# Side-chain swaps in a minibinder against a YbaK/prolyl-tRNA synthetase associated region

The target was a YbaK/prolyl-tRNA synthetase associated region from Bacteria candidate phyla, possibly one domain of a larger protein. Its site spanned helices, strands and loops, mixing hydrophobic side chains with lysines, glutamates and serines.

Target sequence: MINQNEIYAKIIQILDNNGVEYKLFSHQEALTYEDLAKVQQEAGFIGTEMKCLVLKANDTFFVYITLQGEKVNFDTIKEKLGVNKIKLCSSEELQEYFGAKPGCAYPFGFAVQYDIYIDPRIYNQNWLLFSPILPTKTVQAKGVDLKKVFDNIENKIEEVTNFNVSVQ

Starting sequence of the 76-residue minibinder: MKLKAETLLSALDYVLEVKGKEFHVREAYKKDGLVYMTLHNLHTDKIVKAIFDEKNGKIVIDGIEYDAKDVDQVRV

The predicted pose of the binder on its target:
């Protein structure tokens, strides 16, 4: 069983070890978009919300990291990976393999070294917001500094520019 | 949050949660005042169809009608 506090500690250790500029906000539990809007107003964190999709391709899990507001093109990902099935993880799969509630998927610090695909536009954000697995915490991190993390963790990292739907 | 046509038509990474079931909204479009959706059932792994009638507060998912007030849009 995955221990959320151990994952949280690992996320913070990775941020500190890589010299990421970040702020950590504590707030009441935020599990819905309404909750998040309320806690953001009260706690005052700012930035672009990171979207961390935990996906299952056939029997293998991986993570795709992009920005909230982006529409993800699952057919493009399926074609890129050469798989016949791809889906978003259910709540049960998130809990079992990542220890996370819906809305609390996190970008690194996993118990297993899952492959990570990254939209490099995350690095251009002045401030990125993400969950460090705990629904009572939000990380506000300098986007350019997160490249230091992904350049130095042991996971297989691949930058991708075509996993989102092209609009406007 | 409550179902809204505007939200369903914008970002497709919402999950609809109703009566213990979870559906990832893969595609949505509006025609003749109704929102037509392709959903991915996260428990059965099946692709199913849904129609949301915002005006009357009803959504039919895989042939089953629900009151829209009983359906939550869950953040991913």
């Amino acid at each position: 069983m995955i221990n959320q506090n151990e994952i949280y500690a690992k996320i913070i250790q990775i941020l500190d070890n890589n010299g990421v500029e970040y702020k950590l906000f504590s707030h009441q539990e935020a599990l819905t978009y309404e909750d998040l809007a309320k806690v953001q107003q009260e706690a005052g964190f700012i930035g672009t919300e990171m979207k961390c999709l935990v996906l299952k391709a056939n029997d293998t899990f991986f993570v795709y990291i992009t920005l909230q507001g982006e529409k993800v093109n699952f057919d493009t990902i399926k074609e890129k990976l050469g798989v016949n099935k791809i889906k978003l993880c259910s709540s049960e799969e998130l809990q079992e393999y990542f220890g996370a509630k819906p809305g609390c998927a996190y970008p690194f610090g996993f118990a297993v070294q899952y492959d990570i695909y990254i939209d490099p536009r995350i690095y251009n954000q002045n401030w990125l917001l993400f969950s460090p697995i705990l629904p009572t915490k939000t990380v506000q991190a300098k986007g350019v500094d997160l490249k230091k993390v992904f350049d130095n963790i042991e996971n297989k990292i691949e930058e991708v520019t075509n996993f989102n739907v092209s609009v406007q | 949050m409550k179902l809204k046509a505007e939200t369903l038509l914008s970002a497709l990474d919402y999950v609809l949660e109703v009566k213990g079931k979870e559906f990832h909204v893969r595609e949505a479009y509006k025609k003749d005042g109704l929102v037509y959706m392709t959903l991915h059932n996260l428990h059965t792994d099946k692709i199913v169809k849904a129609i949301f009638d915002e005006k009357n507060g009803k959504i039919v998912i895989d042939g089953i009608e629900y009151d829209a007030k009983d359906v939550d849009q869950v953040r991913v």

All structures and outcomes were computed, and none came from an experiment. Each round applied one or two swaps to the baseline, meaning the best design up to that point. Swapped residues always belong to the binder.

## 1. Arg26Asp

Arg26, in the second strand, rested against target Phe74. The Arg26Asp swap reduced predicted binding and was not kept. The variant could not be placed reliably on the target, but aspartate was probably too short to cover the aromatic ring as arginine had.

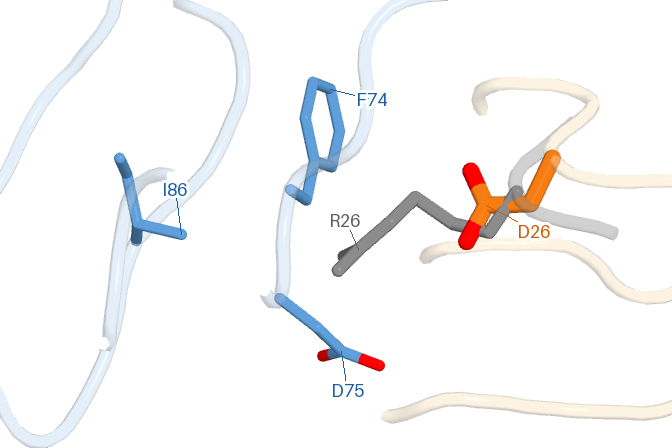
Arg26Asp near target Phe74, Asp75 and Ile86, with the old side chain gray, the new one orange and target residues blue. Dashes in these pictures mark polar contacts in a single prediction; some don't hold up in repeat predictions, and the text doesn't count them.

## 2. Leu42Met

Leu42, in a loop, lay against target Leu88 and Ser90. For the Leu42Met variant, the computed result was a large loss relative to the baseline, which stood. No dependable binding geometry emerged. Since methionine is also hydrophobic, leucine's branched shape may have mattered.

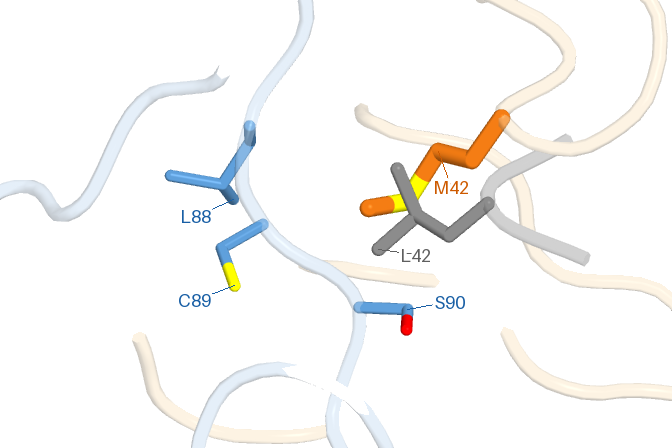
Leu42Met beside target Leu88, Cys89 and Ser90.

## 3. Leu42His and Arg75Ile

Leu42His altered the same contact with target Leu88 and Ser90. Arg75Ile replaced a residue near the binder's C-terminus that touched target Leu31, Thr32 and Tyr33, formed a salt bridge with Glu49 and hydrogen-bonded to the Gly103 backbone.

With this pair, predicted binding became far worse, and both swaps were dropped. The bound arrangement was uncertain. Isoleucine cannot supply arginine's charge or side-chain hydrogen bonds, although either swap could have caused the loss.

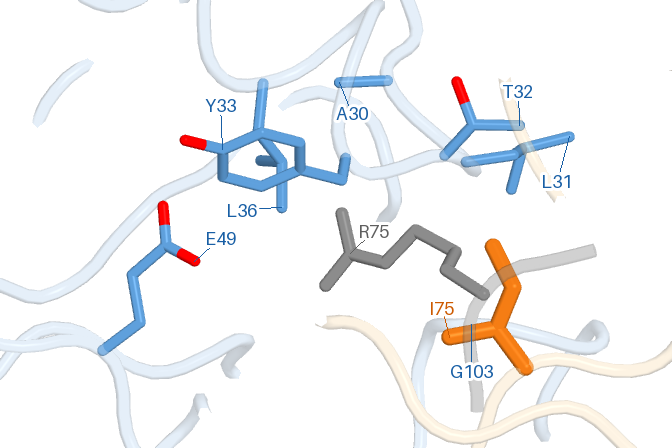
Arg75Ile among target Leu31, Thr32, Tyr33, Glu49 and Gly103.

## 4. Asp13Lys and Leu42Ile

Asp13, in the first strand, formed a salt bridge with target Lys51, while Leu42 met target Leu88 and Ser90. Asp13Lys with Leu42Ile made the design bind far worse in the prediction, leaving the baseline unchanged. No reliable complex was obtained. Repulsion from target Lys51 and a poor fit of isoleucine, which branches nearer the backbone, were both plausible causes.

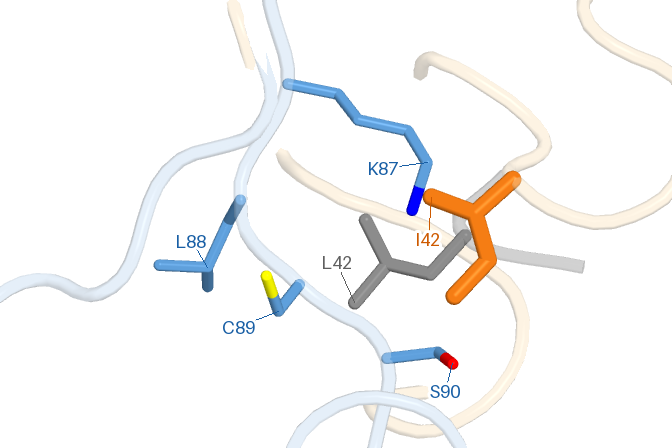
Leu42Ile, overlaid on the earlier design's pose, with target Lys87, Leu88, Cys89 and Ser90.

## 5. Glu22Asp

Glu22, in the second strand, hydrogen-bonded to both the backbone and side chain of target Ser91. Glu22Asp was predicted to give a far poorer binder than the baseline and was discarded. Its contacts could not be assigned with confidence. Aspartate keeps the charge but is one methylene shorter, suggesting that reach mattered.

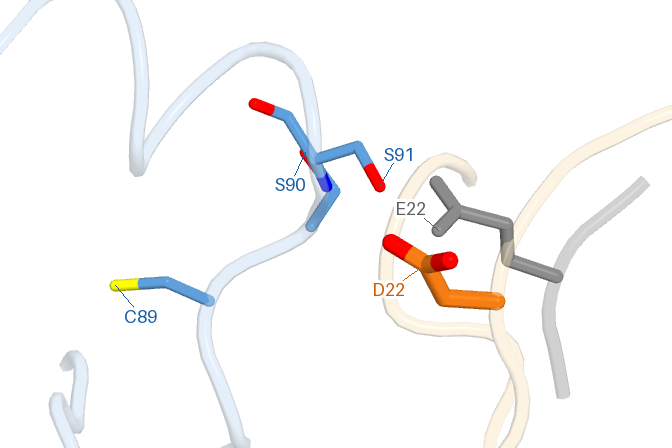
Glu22Asp, superposed on the earlier design's pose, with target Cys89, Ser90 and Ser91.

## 6. Glu22Ile and Asp45Asn

Glu22Ile replaced the hydrogen-bonding partner of target Ser91, and Asp45Asn replaced a fourth-strand residue salt-bridged to target Lys85. Together they sharply reduced predicted binding, and neither was retained. The variant had no trustworthy placement. Each swap removed a carboxylate that had a polar partner, so both may have contributed.

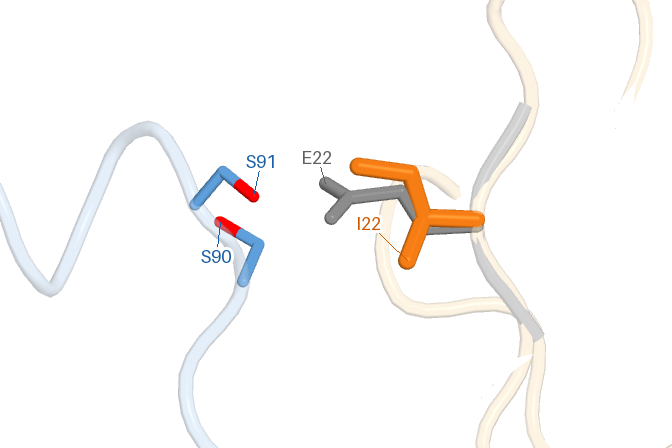
Glu22Ile, overlaid on the earlier design's pose, with target Ser90 and Ser91.

## 7. Asp72Arg and Gln73His

Asp72 and Gln73, in the seventh strand, had no persistent contact with the target. For Asp72Arg with Gln73His, the computed result was a large gain, and this variant became the baseline.

Arg72 only grazed target Leu31, whereas His73 lay against target Thr32 and Glu34 and hydrogen-bonded to the latter. Binder Arg75 also gained hydrogen bonds to the backbone of target Ala30 and Leu31. The pair may have seated the binder's C-terminal segment more closely, though the share of each swap was unknown.

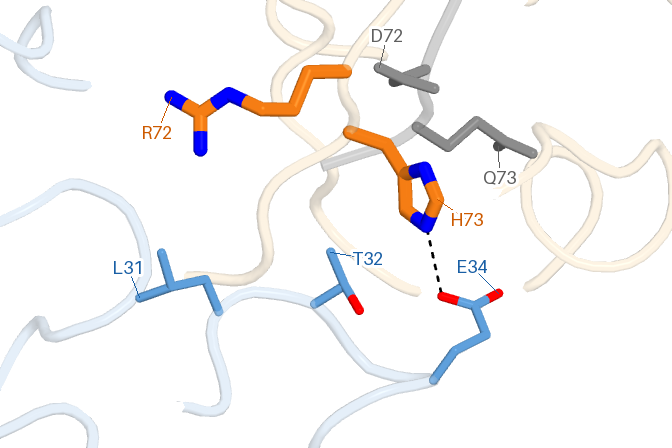
Gln73His and Asp72Arg beside target Leu31, Thr32 and Glu34.

## 8. Leu42His and Arg75Ala

Leu42 now made a backbone hydrogen bond to target Lys87 besides touching Leu88 and Ser90. Arg75 engaged target Ala30 through Tyr33, Leu36, Glu49 and Gly103. With Leu42His and Arg75Ala, predicted binding became far worse, and the baseline stood.

His42 touched only target Ser90. Ala75 kept contact with target Thr32 and Tyr33 and a backbone bond to Gly103, but lacked the salt bridge and the bonds to Ala30 and Leu31. Thinner contacts at either position could have explained the decline.

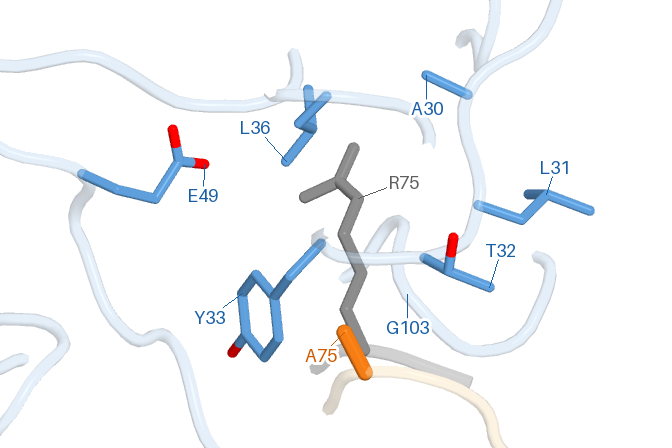
Arg75Ala among target Ala30 through Tyr33, Leu36, Glu49 and Gly103.

## 9. Leu12Asn and His40Phe

Loop residue Leu12 touched target Tyr33 and Gln68, and third-strand His40 leaned on target Lys87. Leu12Asn with His40Phe made little difference to predicted binding and was not adopted.

Both new residues kept those contacts, and Asn12 hydrogen-bonded to the backbone of target Gly69. Among other changes, binder Asp45 gained a salt bridge to target Lys87, while binder Arg75 lost its bond to target Ala30. The added polar contacts may have barely repaid the cost of displacing water.

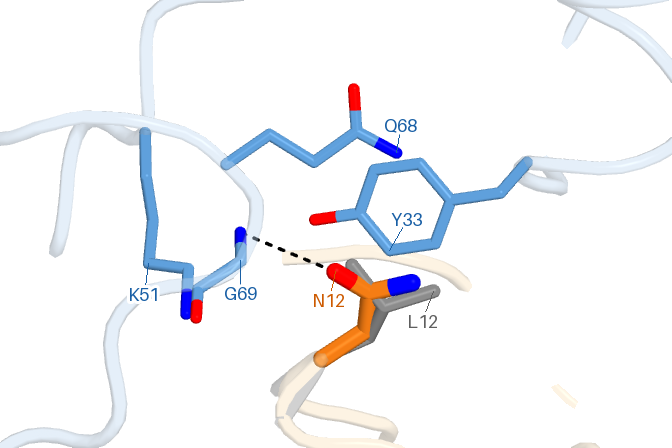
Leu12Asn near target Tyr33, Lys51, Gln68 and Gly69.

## 10. His43Glu and Arg75Asp

Loop residue His43 brushed target Ser90, while Arg75 held its network around target Glu49 and Gly103. His43Glu with Arg75Asp was predicted to give a far poorer binder and was rejected.

The binder shifted, Glu43 made no lasting contact, and Asp75 touched only target Tyr33. Binder His73 also lost its hydrogen bond to target Glu34. An acid replacing the partner of target Glu49 was a likely cause, although this swap was not tested alone.

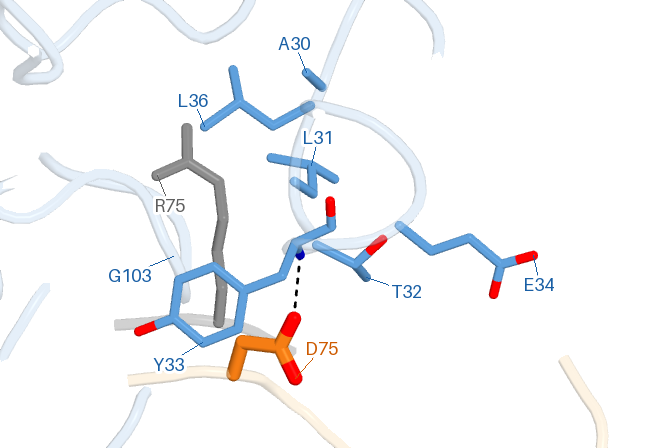
Arg75Asp near target Ala30 through Glu34, Leu36 and Gly103.

## 11. Glu27Ser

Glu27, in the second strand, made only glancing contact with target Lys71. Glu27Ser boosted predicted binding and was carried into the baseline. Ser27 had no consistent partner on the target, so the contacts did not explain the gain.

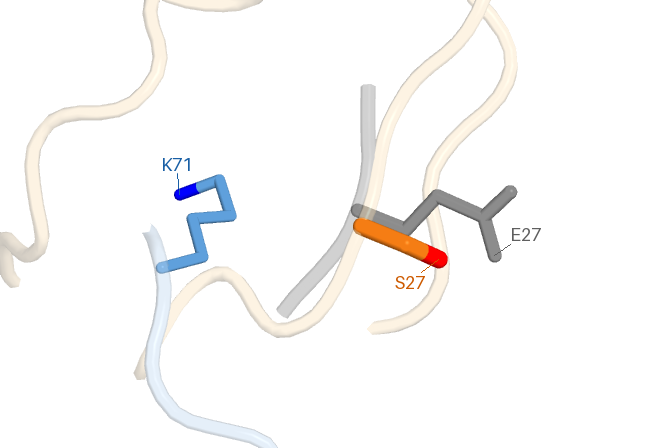
Glu27Ser with target Lys71.

## 12. Tyr14Gly and Leu39Val

First-strand Tyr14 rested on target Tyr33, whereas third-strand Leu39 made no sustained target contact. For Tyr14Gly with Leu39Val, the computed result was a gain, and both swaps joined the baseline.

Gly14 scarcely reached target Tyr33, and Val39 remained without a partner. Binder Thr7 and Ala11 now met that tyrosine, while binder Leu12 exchanged it for target Lys71. Binder Asp13 lost a backbone bond to target Tyr33, and binder Met1 left target Glu34. Removing the bulky ring may have allowed better local packing, but an effect of Val39 could not be excluded.

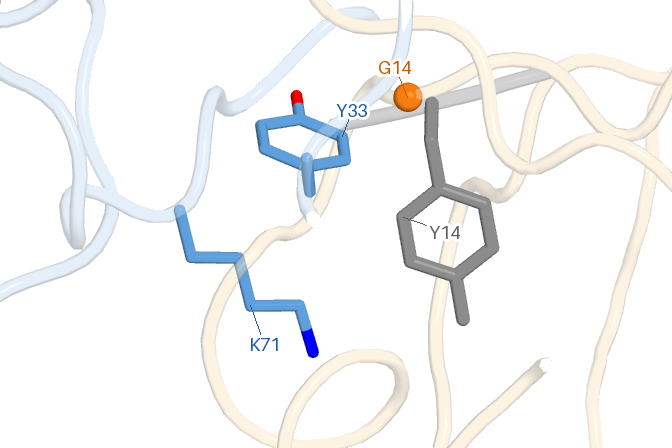
Tyr14Gly near target Tyr33 and Lys71.

## 13. Arg26Trp and His40Phe

Arg26 lay against target Phe74, and His40 against target Lys87. With Arg26Trp and His40Phe, predicted binding worsened, and the baseline was retained.

Phe40 preserved its contact, but Trp26 left target Phe74 and only skimmed Lys71. Binder Asp13 traded target Leu53 for Lys71 and Val72, and binder Arg75 lost its backbone-to-backbone bond with target Gly103. Because His40Phe had been tolerated in another pairing, the rigid tryptophan was the likelier cause.

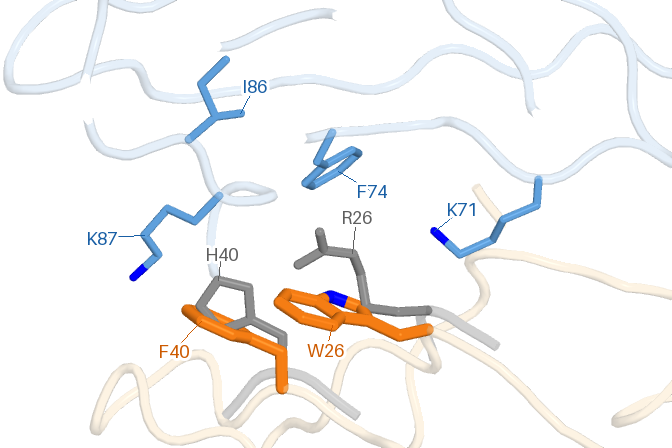
Arg26Trp and His40Phe with target Lys71, Phe74, Ile86 and Lys87.

## 14. Glu22Leu

Glu22 touched target Ser90 and Ser91 and hydrogen-bonded to the latter. Glu22Leu made the design bind far worse in the prediction and was set aside.

Leu22 touched both serines and target Pro102 but formed no hydrogen bonds with them. Binder Asp13 also lost packing against target Lys51 and Leu53. Together with Glu22Asp, this suggested that the position needed both a hydrogen-bond acceptor and sufficient length.

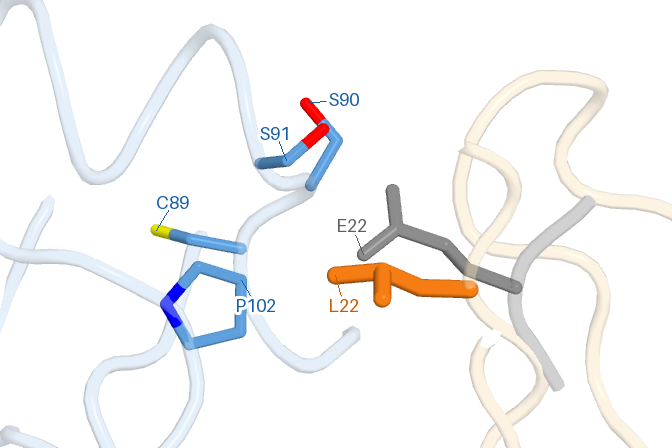
Glu22Leu beside target Cys89, Ser90, Ser91 and Pro102.

## 15. His40Gln and Val76Gln

His40 contacted target Lys87. The terminal Val76 touched target Lys51 and Leu53 and made a backbone hydrogen bond to Tyr33. His40Gln with Val76Gln was predicted to be roughly on par with the baseline, which stayed in place.

Gln40 still met target Lys87. Gln76 kept target Tyr33 and Leu53, exchanged Lys51 for Leu88 and added a backbone bond to Gln68. Both positions appeared tolerant, perhaps because glutamine's methylenes provided similar packing.

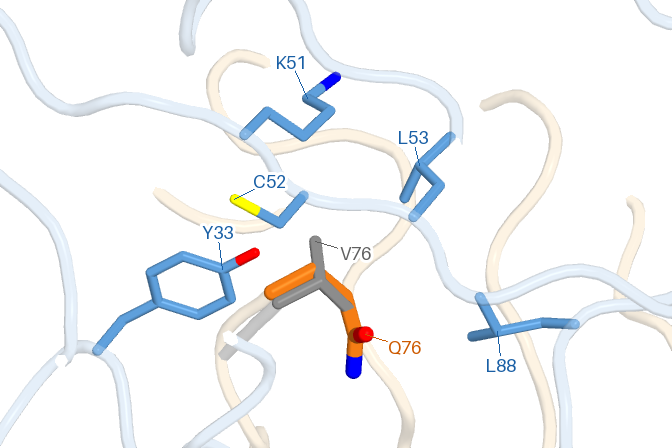
Val76Gln among target Tyr33, Lys51, Cys52, Leu53 and Leu88.

## 16. Asp13Asn and Val15Glu

In the first strand, Asp13 paired with target Lys51 and touched Leu53, while Val15 lightly contacted target Leu88. Asp13Asn with Val15Glu greatly reduced predicted binding and was not carried forward.

Asn13 lacked the salt bridge and lay against target Val72 instead, and Glu15 grazed target Leu88 and Pro102. The lost ion pair, a new charge beside nonpolar residues, or both may have been responsible.

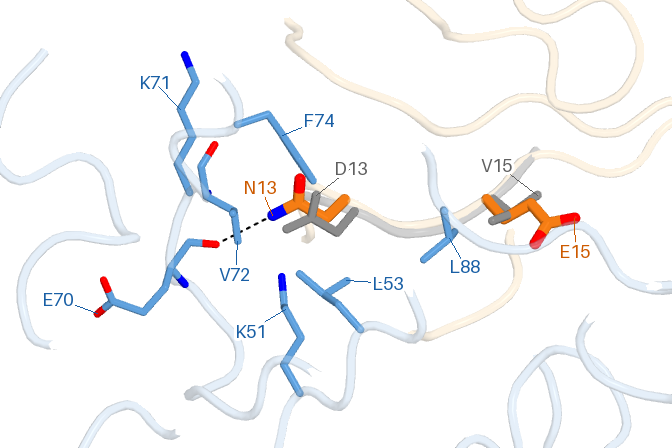
Asp13Asn and Val15Glu near target Lys51, Leu53, Val72 and Leu88.

## 17. Leu42Val

Leu42 nestled against target Lys87, Leu88 and Ser90. For Leu42Val, the computed result was a loss relative to the baseline, so leucine stayed. Val42 touched target Ser90 and made a backbone bond to Lys87, but no longer met Leu88. It was probably too short to complete that hydrophobic contact.

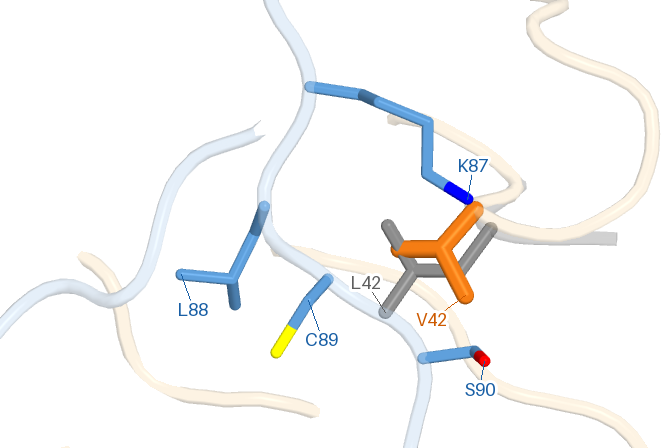
Leu42Val beside target Lys87, Leu88, Cys89 and Ser90.

## Final design and target preferences

The best design came from round 12 and carried Tyr14Gly, Glu27Ser, Leu39Val, Asp72Arg and Gln73His. It ranked far above the start in predicted binding, and its interface was modelled with confidence.

Final sequence: MKLKAETLLSALDGVLEVKGKEFHVRSAYKKDGLVYMTVHNLHTDKIVKAIFDEKNGKIVIDGIEYDAKDVRHVRV

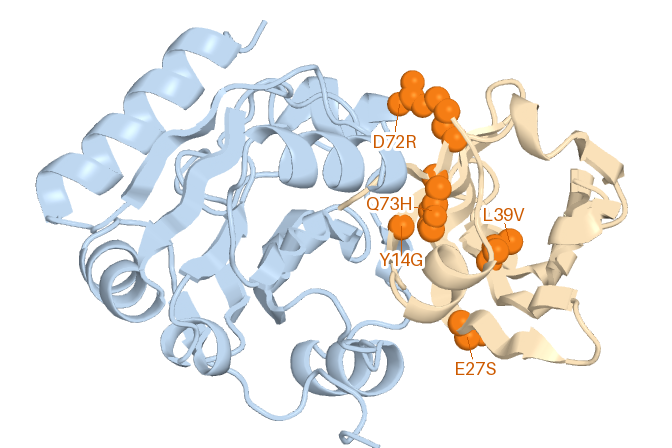
The final complex, with the target pale blue, the binder pale orange and side chains that differ from the start shown as orange spheres.

The predictions most clearly favored glutamate at binder position 22, long enough to hydrogen-bond with target Ser91, and leucine at 42, shaped to fit against target Leu88. They also preferred a long, flexible arginine at 26 against target Phe74. Arginine at 75, linking target Glu49 with nearby backbone, and aspartate at 13, opposite target Lys51, appeared important too, although that evidence came only from paired swaps.

Around target Thr32 and Tyr33, the predictions favored binder Arg72 together with His73, and glycine at 14 when accompanied by valine at 39. Serine was preferred to glutamate at 27 for no evident reason. In the pairings rated level with the baseline, position 40 accepted phenylalanine or glutamine and position 76 accepted glutamine.

The predictions argued against removing or reversing the charges at binder positions 13 and 75, trading the hydrogen bonds at 22 for hydrophobic contact, and treating similar side chains as interchangeable at 22 or 42.